# Fitting a minibinder to the strands of an S24 peptidase

A protein surface built from β-strands poses a mixed chemical problem. Exposed backbone groups need hydrogen-bond partners, nonpolar side chains need cover, and nearby charges need either water or a complementary group. Here a 73-residue minibinder faced such a site on an S24 family peptidase from Sulfuriflexus.

Target sequence, possibly a single domain of the protein: MSGGCTSDVTEPFALQALGDSMEPEFEDGAIIIVDQAAPCGNGSYVVLDYQGETHFRQYVEEDGKKYMRPLNTAYETVELAEPFSVRGVVIQKYFKRKRTHYDWTTKEIAVARVTS

Starting binder: GFEKISLEGLLDLYEENKDDPEIIRFILATYYLQRNGGDLSEIVSFSFYKSENIEEKYEEAKKFFEEELKKRQ

Backbone model:
């Protein structure tokens, strides 16, 4: 394989957040920038397929288990006990002319503990 | 959830952010994915289309967006 093929890396794309399940961090109507090539780490915000449905959640690893967690505590955290697929990682948010960057390696996003 | 952004929404974002080349590229990429995907589930499952001419496609999309913005007058 040639090392000169990096120009075909996927481009991030935009979606619009709908509803309140990822509040307070992601307001209804916020623009999220999703990168299909970005690595998914503990605490990453993701677009994720699970059991035939696509979700916008926080990906959480705790005590050897994996979860998809809505940031709004009124909604239920779900264990990813069956196969799932991360479609992309949220790397930026745009809301009311303000851009927020997300990079789990710099600790800008606190990883919340999941309790059962 | 989430939803895809309408063409009018993409045009608004383009106009608001034309001085920022990074977000302009995100807007243009979104345009191409939505052209190819059709509905929301197809867009999020669509693999990146490999293209040796991606920069030319972005310039074509920029011209399209500029022309559409002129029509809004």
């Amino acid at each position: 394989m040639s090392g000169g093929c990096t120009s075909d890396v996927t481009e991030p794309f935009a979606l619009q957040a709908l509803g309140d399940s990822m509040e307070p961090e992601f307001e209804d109507g916020a623009i999220i920038i999703v990168d299909q090539a970005a690595p998914c780490g503990n605490g990453s915000y993701v677009v994720l397929d699970y059991q035939g449905e696509t979700h916008f959640r926080q990906y959480v690893e705790e005590d050897g288990k994996k979860y998809m967690r809505p940031l709004n505590t009124a909604y239920e955290t779900v264990e990813l006990a069956e196969p799932f697929s991360v479609r992309g990682v949220v790397i930026q948010k745009y809301f009311k002319r303000k851009r927020t960057h997300y990079d789990w390696t710099t600790k800008e996003i606190a990883v919340a503990r999941v309790t059962s | 959830g989430f939803e895809k952004i309408s063409l009018e929404g993409l045009l608004d974002l383009y106009e608001e952010n034309k001085d920022d080349p990074e977000i302009i590229r995100f807007i243009l990429a979104t345009y191409y994915l939505q052209r190819n995907g059709g509905d929301l589930s197809e867009i999020v499952s669509f693999s990146f289309y490999k293209s040796e001419n991606i920069e030319e496609k972005y310039e074509e999309a920029k011209k399209f967006f500029e022309e559409e913005l002129k029509k809004r007058q």

All structures here were modeled, so every effect on binding is a prediction rather than a measurement.

At the start, the binder's N-terminal strand paired with the backbone of target Q16 and L18. Binder F2, I5, L13 and F26 covered nonpolar patches, while binder D20 and E22 formed salt bridges with target R99. Each step mutated the incumbent, the best binder up to that point, and was compared with it.

## Step 1: E3R+I43S

With E3R+I43S, computed binding was essentially unchanged, and the pair was not kept. On the binder's strand, R3 preserved the backbone pairing with target Q16, added a hydrogen bond to it, and lay against target Q16 and L18. In helix 3, I43 had grazed target F13, whereas S43 grazed target R87. The added contacts brought no net predicted gain.

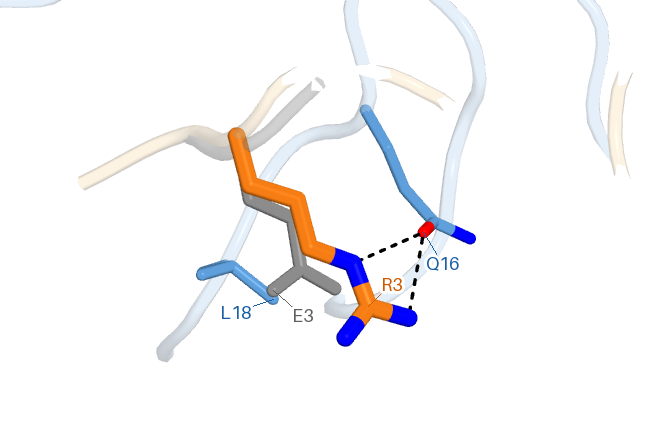
E3R beside target Q16 and L18, with the old side chain gray, the new one orange and target residues blue. These views use one predicted model apiece and draw its polar contacts as dashes; the discussion ignores those that don't recur across predictions.

## Step 2: I5T+I23Q

I5T+I23Q was strongly disfavored by the calculation and was dropped. I5, in the loop after the strand, had nestled against target A14, L15 and I31, and I23 in helix 2 had rested on target Y94. The variant could not be placed reliably on the target. Making both residues polar plausibly weakened hydrophobic packing, though their shares could not be separated.

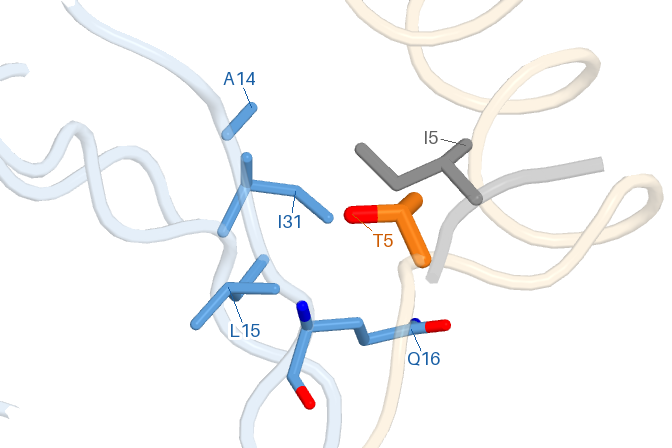
I5T near target A14, L15, Q16 and I31.

## Step 3: I5Y+F26M

Computed binding fell steeply with I5Y+F26M, so the starting binder stayed. No dependable binding arrangement emerged. Tyrosine may have been too bulky for the space I5 filled, and flexible methionine may have been a poor substitute for the F26 ring, which reached from helix 2 to target P12 and I33.

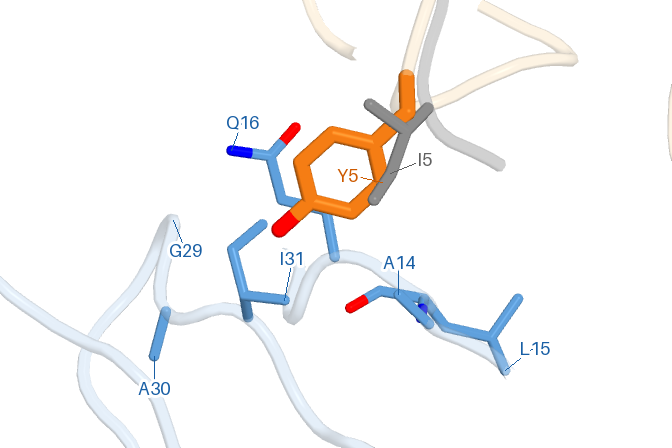
I5Y near target A14, L15, Q16 and I31, with the variant laid onto the earlier design's pose.

## Step 4: T30Q

T30Q was expected to reduce affinity and was discarded. T30, in helix 2, had both packed against target A14 and hydrogen-bonded to its backbone. The variant's placement was uncertain. Glutamine carries its polar group farther out than threonine does, which probably suited such a close contact poorly.

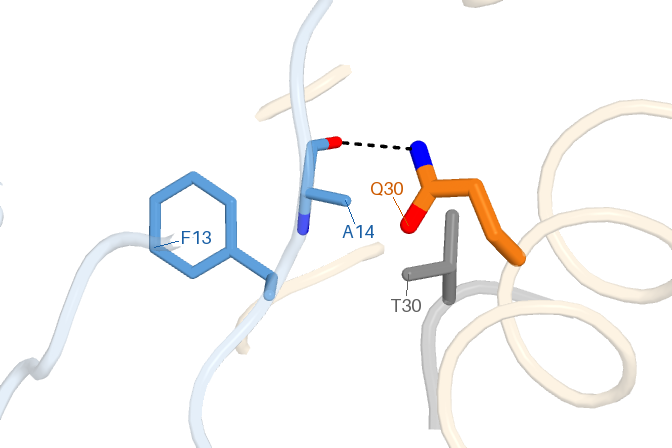
T30Q next to target F13 and A14.

## Step 5: E16A

The calculation heavily disfavored E16A, which was not retained. Binder E16, in helix 1, had only brushed target Y94, yet the alanine variant had no convincing bound structure. That marginal contact did not explain so large an effect.

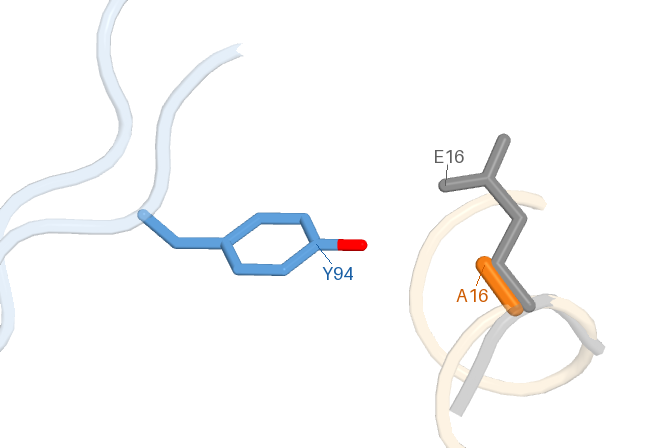
E16A near target Y94, with the variant superimposed on the earlier design's pose.

## Step 6: F26K

F26K sent computed binding sharply down, leaving the incumbent in place. The ring covering target P12 and I33 gave way to a flexible, charged chain, and the model could not settle on a complex. This single mutation suggested that the nonpolar patch was better served by a broad ring than by lysine.

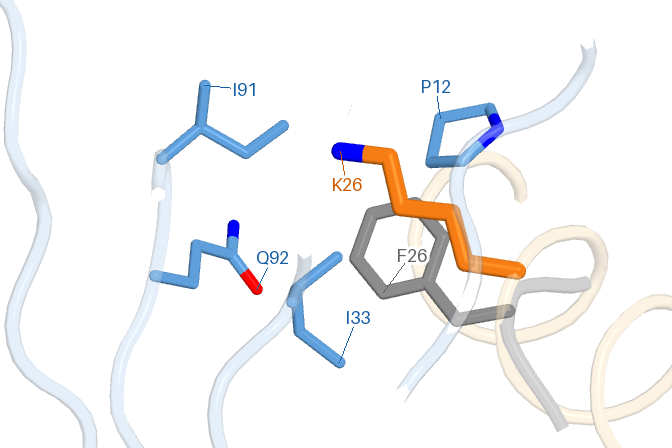
F26K facing target P12, I33, I91 and Q92.

## Step 7: E3R+F26R

E3R+F26R was expected to reduce affinity and was set aside. Neither the strand pairing with target Q16 nor the packing on target P12 and I33 could be assessed, because the placement was unreliable. E3R had been tolerated in step 1, albeit with another mutation, so losing the ring at position 26 was the likelier cause.

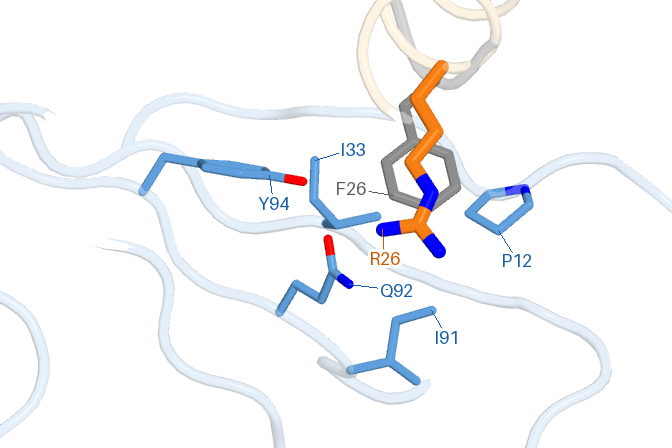
F26R among target P12, I33, I91, Q92 and Y94.

## Step 8: F2V+F26Y

F2V+F26Y was strongly favored by the calculation and became the incumbent. On the strand, V2 kept the contacts F2 had made with target L15 and F56 but no longer reached target V47 or T54. Y26 still covered target P12 and I33. Elsewhere, binder E3 settled against target L18, binder L40 against target T54, and binder V44 against target R87.

Valine suits β-strands, and its smaller size may have let helix 3 approach, while tyrosine preserved the aromatic surface. Neither mutation was tested alone, so the credit belonged to the pair.

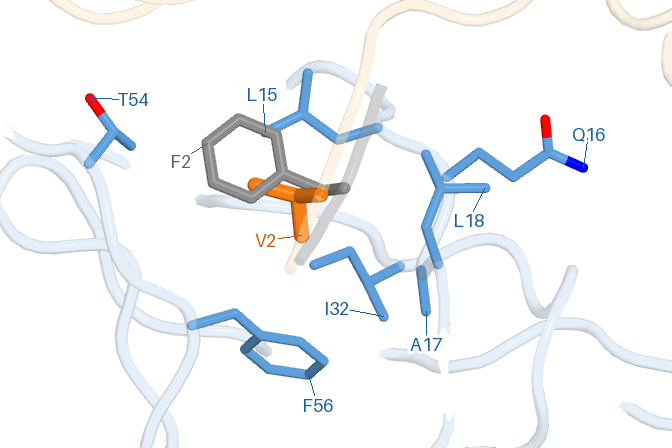
F2V amid target L15, Q16, A17, L18, I32, T54 and F56.

## Step 9: F48Y

F48Y left computed binding about level and was not adopted. F48, in the loop after helix 3, had packed against target E11 and paired with its backbone. Y48 held no persistent contact, and binder Y49 and Y58 lost their interactions with target T10 and E11, respectively. These losses did not account for the neutral result.

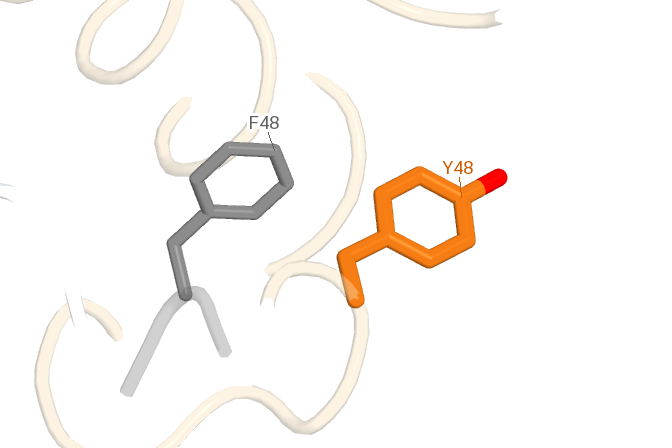
F48Y, with the old binder laid onto the new pose and no target residue close enough to draw.

## Step 10: E3N+A29V

E3N+A29V was expected to enhance affinity, and both mutations were carried forward. Like E3, N3 paired with the backbone of target Q16 and lay against target L18. In helix 2, A29 had scarcely reached target E11 and P12, whereas V29 packed against that glutamate. Binder Y26 gained a hydrogen bond to target Q92, while binder Y58 lost one to target E11. Filling a small gap, removing a negative charge, or both may have helped.

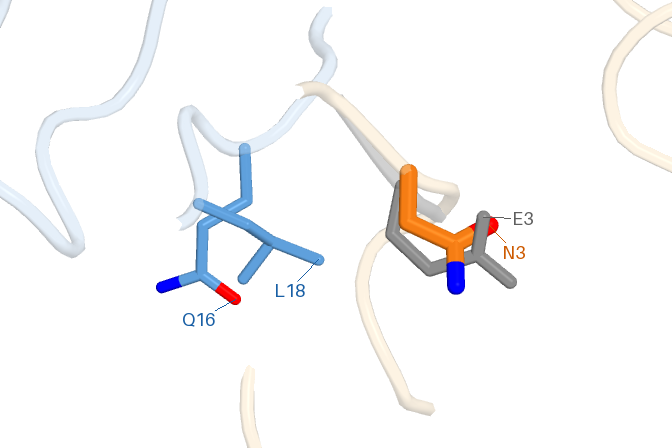
E3N alongside target Q16 and L18.

## Step 11: N3Q+V29I

Computed binding went down with N3Q+V29I, so N3 and V29 remained. Each side chain grew by one carbon and kept its contacts. Q3 even added a hydrogen bond to target Q16, I29 still met target E11, and binder T30 gained packing on target A14. The contacts offered no explanation for the decline.

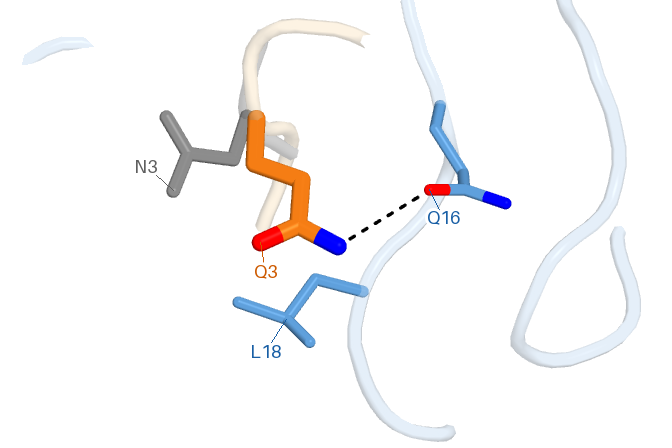
N3Q beside target Q16 and L18.

## Step 12: E22A+Y26R

E22A+Y26R was expected to reduce affinity greatly and was rejected. In helix 2, A22 lost the hydrogen bond to target Q92 and the salt bridge to target R99 that E22 had supplied. R26 kept tyrosine's partners, target P12, I33 and Q92. Binder E16 gained a salt bridge to target R97, and binder N17 a hydrogen bond to target R99. These apparently could not make up for losing the carboxylate, the ring, or both.

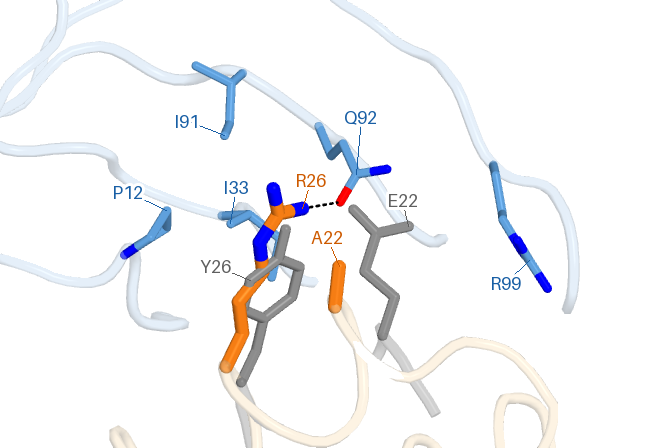
Y26R and E22A with target P12, I33, I91, Q92 and R99.

## Step 13: R25Y+L40V

The calculation was indifferent to R25Y+L40V, and the incumbent stood. In helix 2, R25 had been only loosely in touch with target E11, while Y25 packed against it and formed a hydrogen bond. In helix 3, the shorter V40 kept target L15 but lost target T54. Binder T30 gained packing on target A14, and binder Y26 lost its bond to target Q92. Gains and losses may have canceled.

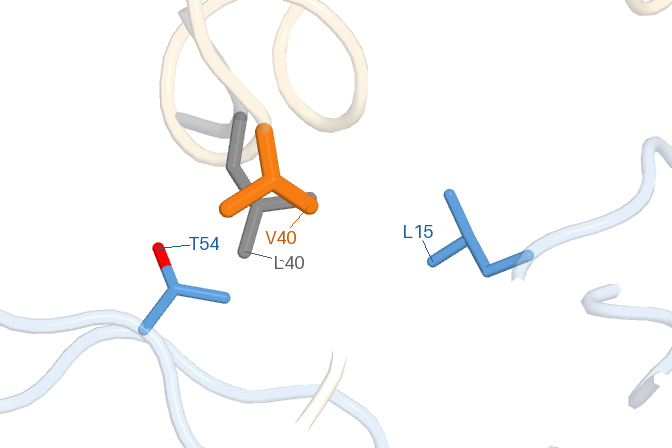
L40V near target L15 and T54.

## Step 14: I54S

Computed binding went up with I54S, which joined the incumbent. Binder I54, in the loop before helix 4, had just skimmed target E11. S54 made no lasting contact, but neighboring binder N53 gained a hydrogen bond to that glutamate. The benefit was probably indirect, with a small polar residue letting the loop adjust.

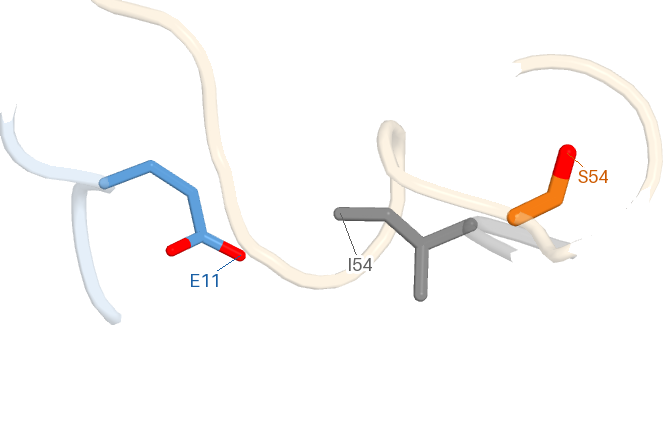
I54S near target E11.

## Step 15: S45D+K57F

S45D+K57F was strongly disfavored by the calculation and went no further. S45, in helix 3, had lightly touched target R87, but D45 formed no salt bridge or other steady contact. Position 57, in helix 4, had no steady contact before or after. Binder V44 lost its hold on target F13 and Q36, and binder Y26 its bond to target Q92, although binder L40 and F46 found new contacts with target R87 and F13, respectively. One or both mutations may have shifted helix 3.

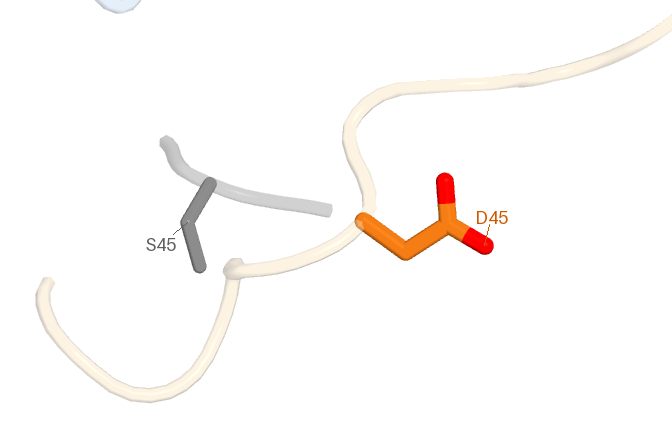
S45D, with the old binder overlaid on the new pose and no target residue near enough to show.

## Step 16: F48Y

On this incumbent, F48Y was expected to reduce affinity, and F48 stayed. Y48 retained both the packing and the backbone pairing with target E11, so the contacts did not reveal the cost. The same mutation had been neutral in step 9, suggesting that its effect depended on the surrounding sequence.

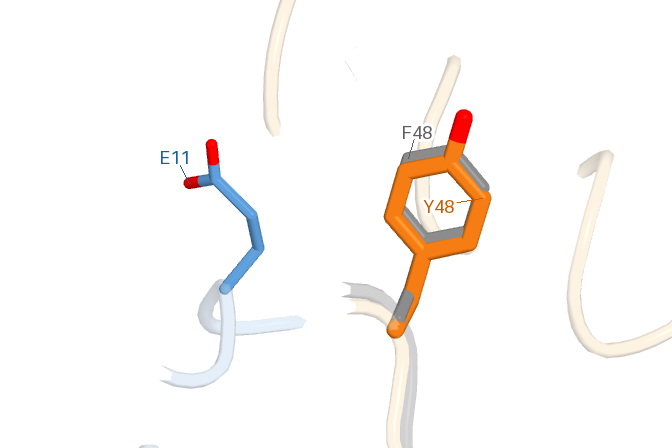
F48Y against target E11.

## Step 17: K50R

K50R made little difference to computed binding and was not kept. This loop position paired with the backbone of target V9 and packed against target E11 in both versions. Arginine added packing on target V9 and a salt bridge to target E11. Such a bridge may gain little when both charges must give up water to form it.

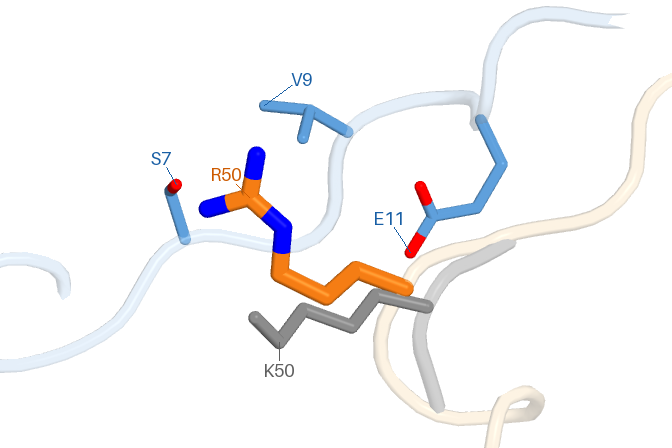
R50 from the K50R mutation with target S7, V9 and E11.

## Step 18: Y26K+S41Q

Y26K+S41Q lowered computed binding and was not adopted. K26 still lay on target P12 and I33 but lost the hydrogen bond to target Q92, and binder E22 lost its salt bridge to target R99. In helix 3, S41 had grazed target T54, and Q41 made only glancing contact with target D49, G52, E53 and T54. Removing the ring was a plausible cause, though it was not isolated here.

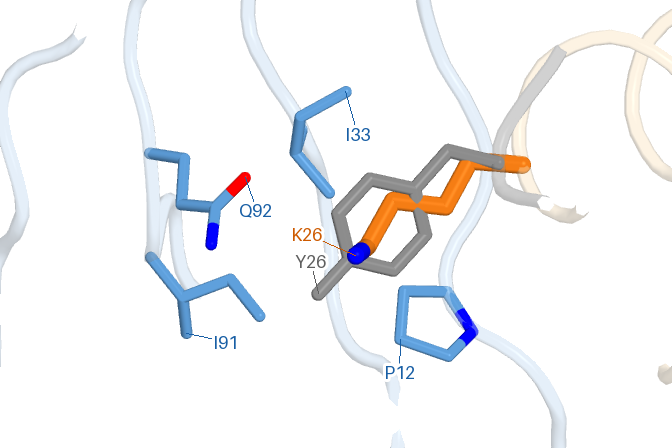
Y26K facing target P12, I33, I91 and Q92.

## The resulting binder

The best design came from step 14 and carried F2V+E3N+F26Y+A29V+I54S. It was strongly favored over the start by the calculation, and its interface was modeled with confidence.

Final binder: GVNKISLEGLLDLYEENKDDPEIIRYILVTYYLQRNGGDLSEIVSFSFYKSENSEEKYEEAKKFFEEELKKRQ

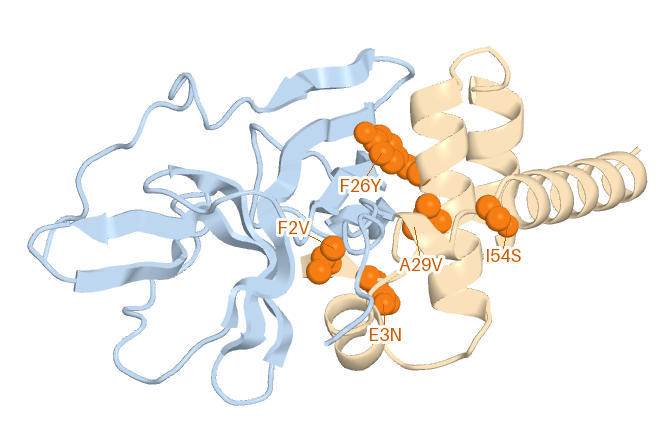
The final complex, with the target pale blue, the binder pale orange and side chains that differ from the start as orange spheres.

## What this target wants from a binder

The predictions favored backbone pairing at both ends of the site, with binder G1 and N3 along target L18 and Q16, and binder F48 and K50 along target E11 and V9. They also favored nonpolar cover: binder V2 on target L15 and F56, binder I5 and L13 on target I31, binder I23 on target Y94, and binder L33, L40 and V44 around target F13 and L15. Several of these were never varied, and others only in pairs.

The clearest predicted preference was for an aromatic ring at binder position 26, over target P12 and I33, where tyrosine could also reach target Q92. Every variant with lysine, arginine or methionine there was disfavored. The best model had compact residues at binder V29 and T30, acidic D20 and E22 facing target R99, and a small polar S54 beside the contact between binder N53 and target E11.

The calculations argued against glutamine at binder position 30, alanine at 16 and, in the final background, tyrosine at 48. Pairs that replaced I5, removed E22, lengthened N3 and V29, or introduced D45 with F57 were also disfavored. Extra hydrogen bonds and salt bridges did not reliably raise predicted affinity.